Design review: a minibinder against endoribonuclease L-PSP

The target is endoribonuclease L-PSP from Alphaproteobacteria, possibly one domain of it.

Target sequence: MPEGVEDQVRSAFEKIGSVLAEAGLGHDAIVEMTTYHVGIEDHFDLFNEIRCEYVTEPFPAWTAVEVASLRRPGAIVEIRVIASSV

Starting binder: MELSEELKEAIREAESAAGDREAYLNALAELFRQPLSEEEKEEIFEELARADPKRFVPLLHYVIGPGGEDEFRARPYERDEDGRIVRIERWEN

Folding the sequences together gives this model.
């Protein structure tokens, strides 16, 4: 598994946290997360380990799905979140 | 709005918890744990944001991959002078 995937996943959660911080929020404000994976069996365990470093209680609804491809060429994961400011 | 009556009732139930942050976040998570299409998730988000626009950060989108590095987008929106969300852009992707 490429080591760049781990760093990219951490960077993704850190960048999500940065946008939430601009609204005064942390990762615990996430109520829904949908993740779209290309080759989910290859990367899911690593993705989940990293997710657990950032996402804590109260846990969001999480849907993880396998997709044939993502619109951006070469992309392997897309993360979409909905967060509550209250 | 084309949400089912079951989803409309679930939204009202979640909103009844709005005075208690932990209860509210859990109620929202339970709402989104239902078997929902992407369009239904968008419609639920828009309905909740319309009722109290200060409650929500708009949908965030992030892509990971060697060809695209990372690509991060927050969903653009506008608020009126009362803080209500009056326009939410759809993703083109």

All structures and effects here are computed predictions, and none has been confirmed by experiment.

The first design applies R33->E + K54->R to the starting binder, which is the reference until a design improves on it. Binder R33, in helix 2, hydrogen-bonds to the backbone of target F59 and rests on target A61, while loop residue K54 bonds through its backbone to target S85. This design is predicted to underperform the reference. It has no reliable pose. Glutamate cannot donate arginine's hydrogen bond, which may matter, but the swaps are not separated.

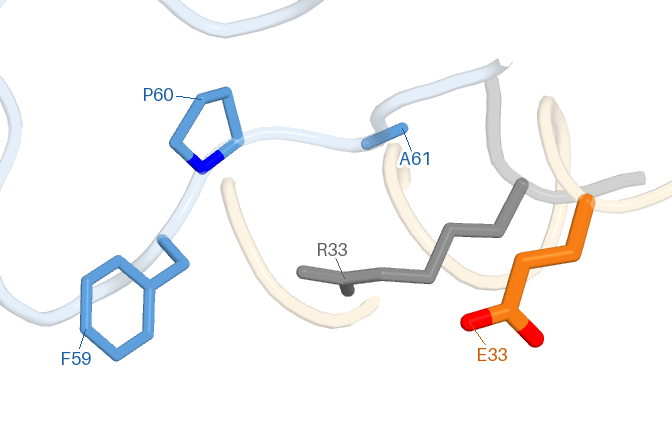
R33->E beside target F59, P60 and A61, with the old side chain gray, the new one orange and target residues blue. Only one of the repeated predictions is pictured each time, with dashes for its possible hydrogen bonds; the discussion ignores those that don't recur across predictions.

H61->N replaces a strand 1 histidine that touches and hydrogen-bonds to target E78. Predicted binding is weaker than for the reference. Asparagine keeps the bond and touches target R80, but binder F32, E38 and K41 each lose a contact, so the cost may lie in how the helices sit.

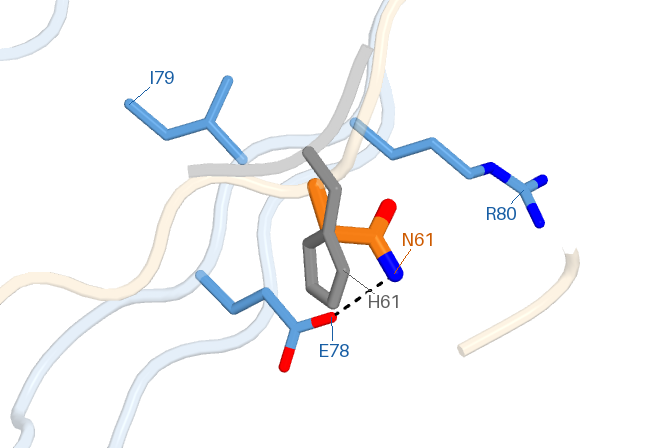
H61->N with target E78, I79 and R80.

In R33->L + E38->R + I64->F, binder R33 again starts at target F59 and A61. E38, in helix 3, bonds to target Y36 and pairs with R80. I64, in strand 1, lies against target Q8, V9 and V77. The predicted effect is strongly negative, and no dependable pose emerges. A lost hydrogen bond, charge repulsion or crowding by phenylalanine could each contribute.

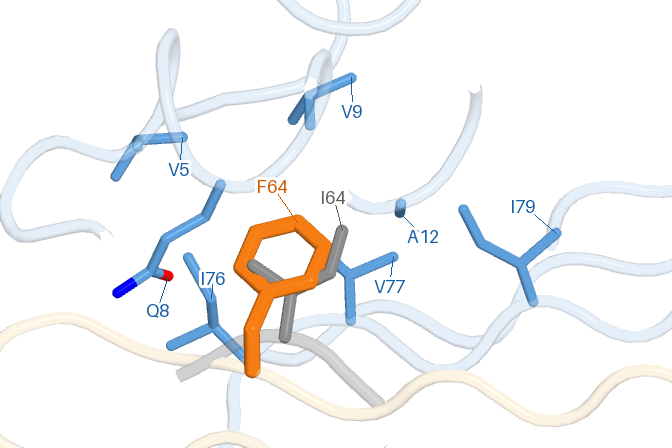
I64->F among target Q8, V9, I76 and V77.

L60->I + V63->H changes strand 1, where binder L60 nestles against target V19, L20 and V81, and V63 meets target R72 and E78. The design is expected to match the reference. Isoleucine only grazes target I79, while histidine hydrogen-bonds to target E78, so a loss and a gain may cancel.

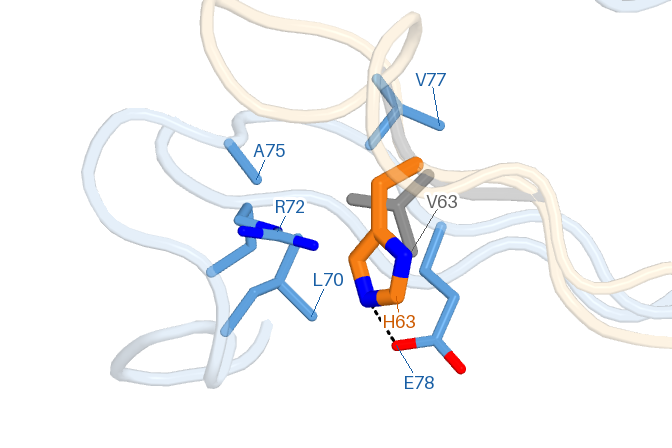
V63->H near target R72 and E78.

Next is K41->E + K54->R + V57->I. Binder K41, in helix 3, forms a salt bridge with target E32 and a hydrogen bond with T34. K54 bonds to target S85, and V57 touches target L20 and pairs with the A83 backbone. Modelled binding is far weaker, with no trustworthy pose. Placing an acid opposite target E32 is a plausible cause, though it is not isolated.

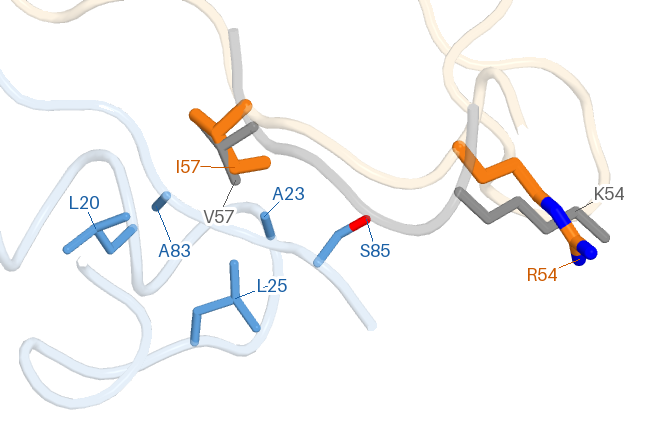
V57->I and K54->R near target L20, A83 and S85.

L60->R + G65->N alters the binder leucine at target V19, L20 and V81, and the loop glycine whose backbone bonds to target Q8. The computed effect is negative, and the pose is uncertain. A charge should suit that hydrophobic patch poorly, although the loop may also need glycine.

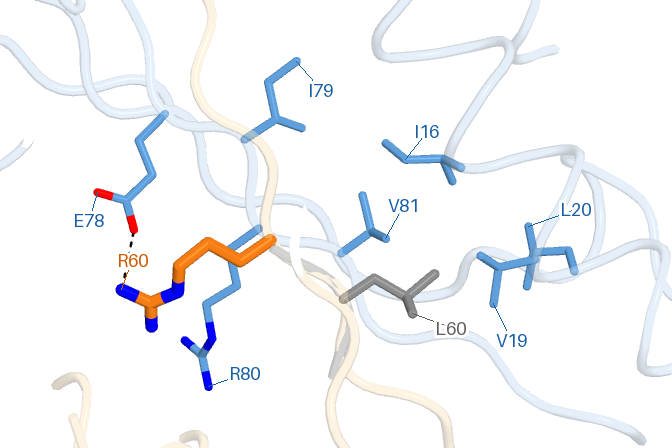
L60->R facing target I16, V19, L20 and V81.

R55->H + L59->H replaces a binder loop arginine touching target S85 and V86 and a strand 1 leucine touching target I82. The design is predicted to bind about as well as the reference. The histidines meet target S84 and R80 respectively, perhaps offsetting the contacts lost here and elsewhere.

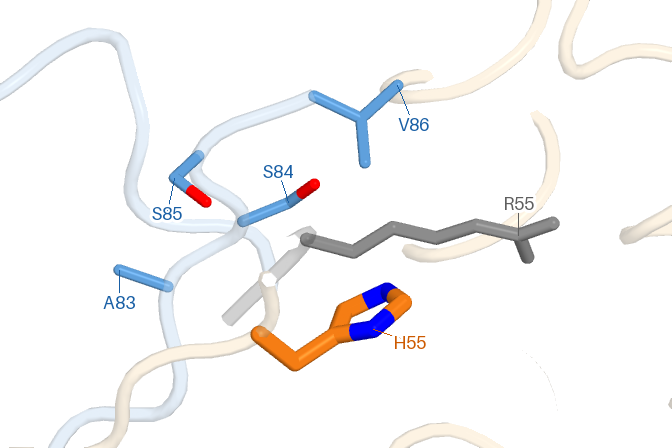
R55->H beside target S84, S85 and V86.

L59->M + L60->V + F72->L involves the binder leucines at target I82 and V19, L20 and V81, plus the strand 2 phenylalanine over target K15, I16 and V19. Predicted binding is level with the reference. Methionine spans target R80 and I82, valine loses L20, and L72 only brushes K15. Methionine's longer reach may compensate for the smaller side chains.

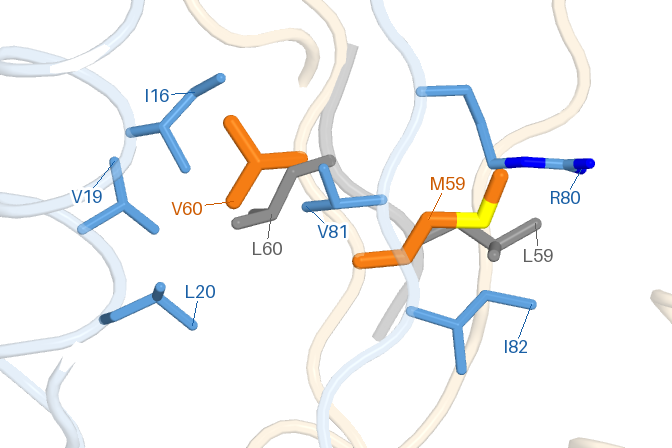
L60->V and L59->M with target V19, L20, R80, V81 and I82.

K54->Q + F56->T + P58->I reworks the entry to strand 1. Binder K54 and F56 bond through their backbones to target S85, F56 also touches S84, and P58 hardly reaches target V81. The predicted effect is positive, and this becomes the reference. Q54 makes little contact, T56 pairs with the S85 backbone, and I58 meets target L20 and A23 while taking over binder V57's backbone bond to A83. Unlike proline, isoleucine has an amide hydrogen for strand pairing, a plausible benefit that these joint swaps cannot establish.

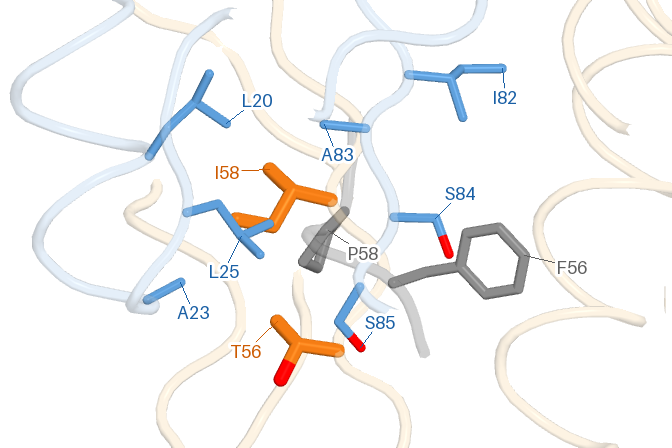
F56->T and P58->I along target L20, A23, A83 and S85.

E38->K reverses the binder charge that engages target Y36 and R80. The design is expected to match the reference. Lysine loses both interactions and only skims R80, suggesting that they contribute little.

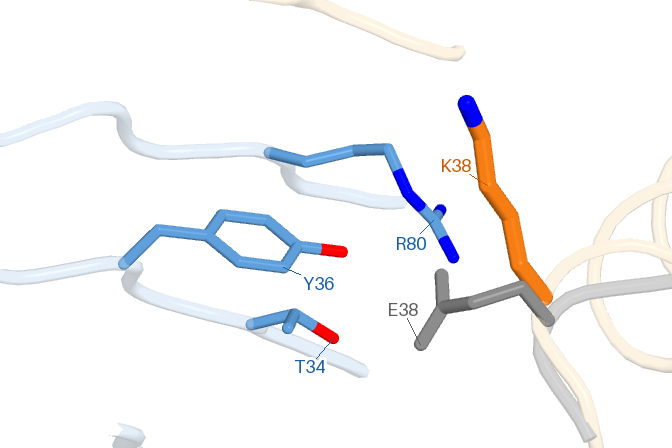
E38->K near target Y36 and R80.

In H61->R + D70->S, the binder histidine bonds to target E78 and touches R80, and the strand 2 aspartate pairs with target K15. Modelled binding is stronger, and both swaps enter the reference. R61 forms a salt bridge with target E78 and still lies along R80, while S70 has no lasting contact. The new charge pair probably outweighs the lost ones, although neither swap is tested alone.

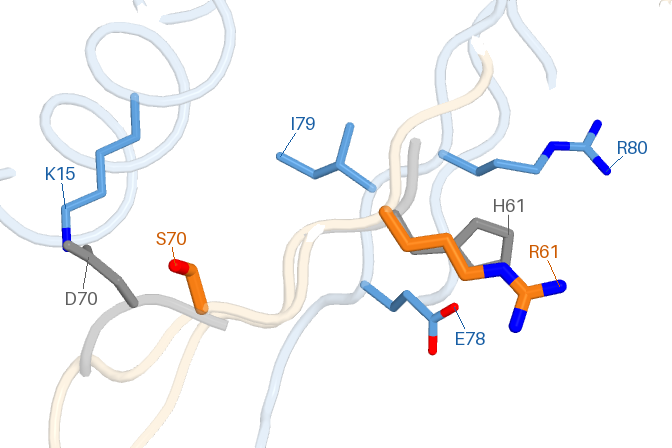
H61->R and D70->S with target K15, E78 and R80.

L28->Q + K41->R + E42->V changes both contacting helices. Binder L28 rests on target V31, K41 engages target E32 and T34, and E42 just reaches target R80. The computed effect is strongly negative, leaving no credible pose. Position 41 stays positive, so the trouble may be arginine's shape, polarity against V31, or valine's poor fit in a helix.

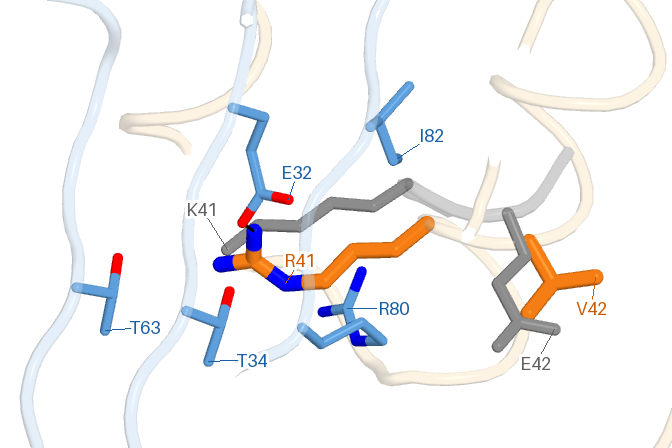
K41->R and E42->V near target E32, T34 and R80.

L60->I now comes alone, replacing the binder leucine against target I16, V19, L20 and V81. It is predicted to underperform the reference. Isoleucine keeps those contacts, but binder A29 and F32 lose target P60 and V31 respectively. Branching near the backbone may shift the fit, a cost that accompanying swaps could have masked earlier.

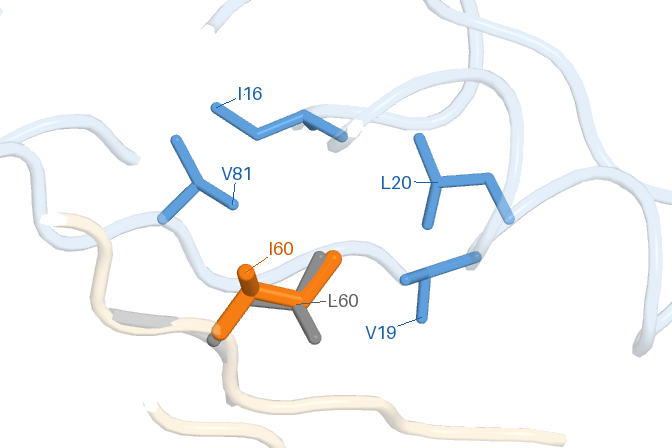
L60->I against target I16, V19, L20 and V81.

T56->I + R73->Y replaces the binder threonine paired with target S85 and a strand 2 arginine with no stable contact. Predicted binding is level with the reference. Isoleucine retains the backbone bonds and adds target A23, apparently to little benefit, while tyrosine stays off the target.

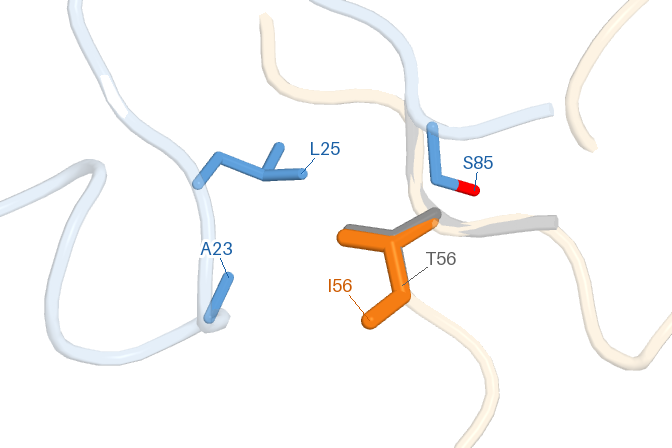
T56->I near target A23, L25 and S85.

Q54->K + I58->P + R61->H restores starting residues. Binder Q54 grazes target S85, I58 engages target L20 and A83, and R61 pairs with target E78. The predicted effect is strongly negative. Proline loses the A83 bond and L20 contact, histidine reduces the salt bridge to a hydrogen bond, and lysine still only grazes S85. This points to positions 58 and 61 without dividing the credit.

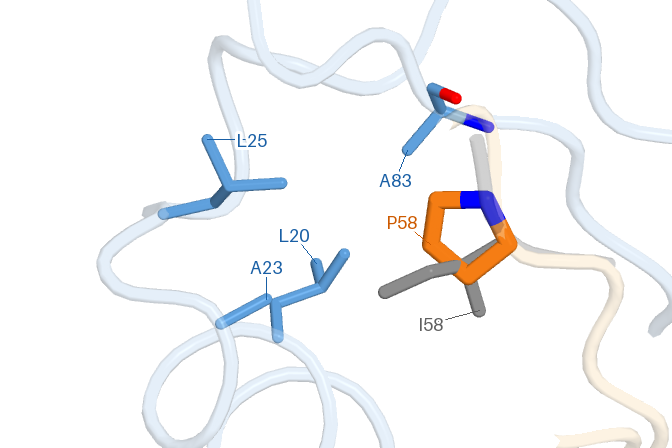
I58->P beside target L20, A23 and A83.

T56->Y + S70->P + R84->E changes the binder threonine at target S85 and two residues without lasting contacts, in strands 2 and 4. The design is expected to underperform the reference. Tyrosine keeps the backbone bonds, proline touches target Q8, and glutamate makes no steady contact, but binder I58 loses target L20. That loss, or proline distorting its strand, may be responsible.

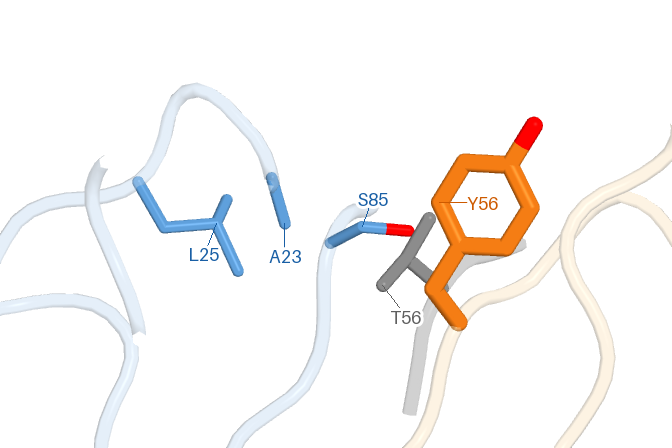
T56->Y near target A23, L25 and S85.

F32->H replaces the helix 2 ring lying on target V31, E32 and I82. Modelled binding is weaker than for the reference. Histidine bonds to target E32 and touches A61 but leaves V31 and I82, while binder A29 and R33 also lose contacts. The polar bond seems a poor trade for hydrophobic cover.

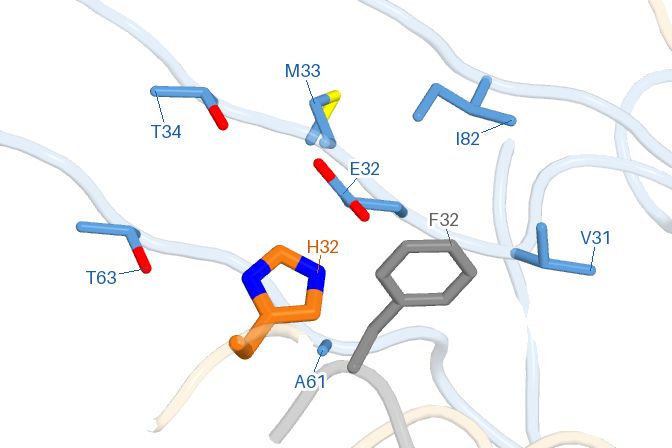
F32->H among target V31, E32, A61 and I82.

E78->R changes the binder's own E78, a strand 3 residue with no stable target contact. The predicted effect is positive, and the swap joins the reference. Arginine makes no steady contact either, so the contacts do not explain the gain.

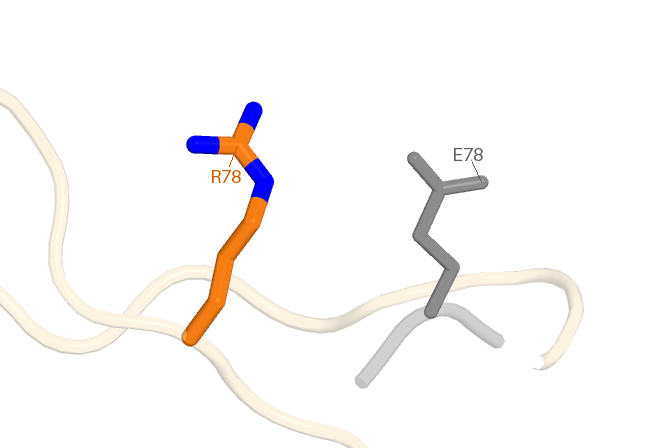
Binder E78->R, with the old binder laid onto the new pose and no target residue close enough to draw.

R21->M replaces a helix 2 arginine that pairs with target D28 and touches V86. The design is predicted to underperform the reference. Methionine keeps the V86 contact but cannot form the salt bridge, the likely cost.

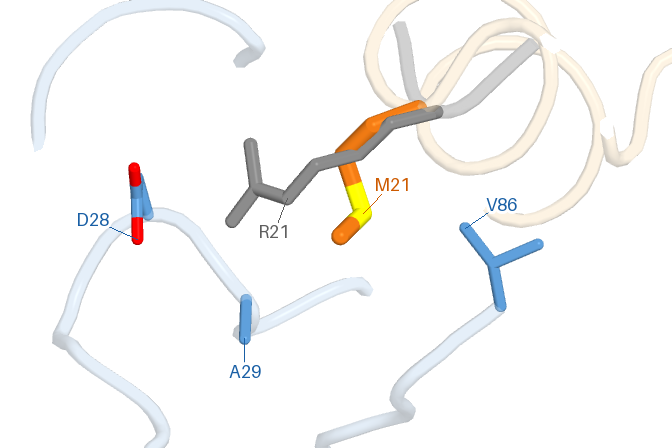
R21->M near target D28, A29 and V86.

The best design carries K54->Q + F56->T + P58->I + H61->R + D70->S + E78->R. It is predicted to bind far better than the starting binder, with a confidently modelled interface.

Final binder: MELSEELKEAIREAESAAGDREAYLNALAELFRQPLSEEEKEEIFEELARADPQRTVILLRYVIGPGGESEFRARPYRRDEDGRIVRIERWEN

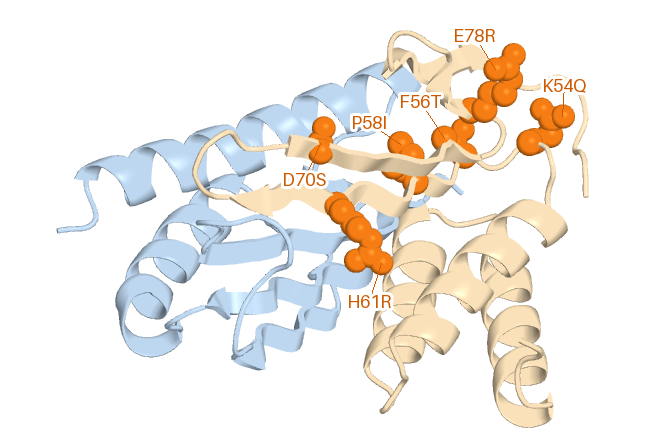
The final complex, with the target pale blue, the binder pale orange and changed side chains as orange spheres.

The predictions favor a binder strand that pairs with the target backbone from I76 to S85. Along it, they favor isoleucine over proline at binder 58 for target L20, A23 and A83, leucine at 60 for target I16, V19 and V81, and arginine at 61 opposite target E78. Binder Y62 and I64 cover the target helix around A12, though neither is varied alone. On the helices, the predictions favor phenylalanine at binder 32 over target V31 and I82, and arginine at 21 opposite target D28. Keeping binder L28, R33 and K41 looks prudent, on evidence from combined swaps only, and arginine at binder 78 is favored for unclear reasons.

Binder positions 38, 55 and 59 appear more tolerant. The predictions argue against polar residues on the hydrophobic patches, isoleucine at 60, asparagine at 61, and giving up the salt bridges to target D28, E32 and E78.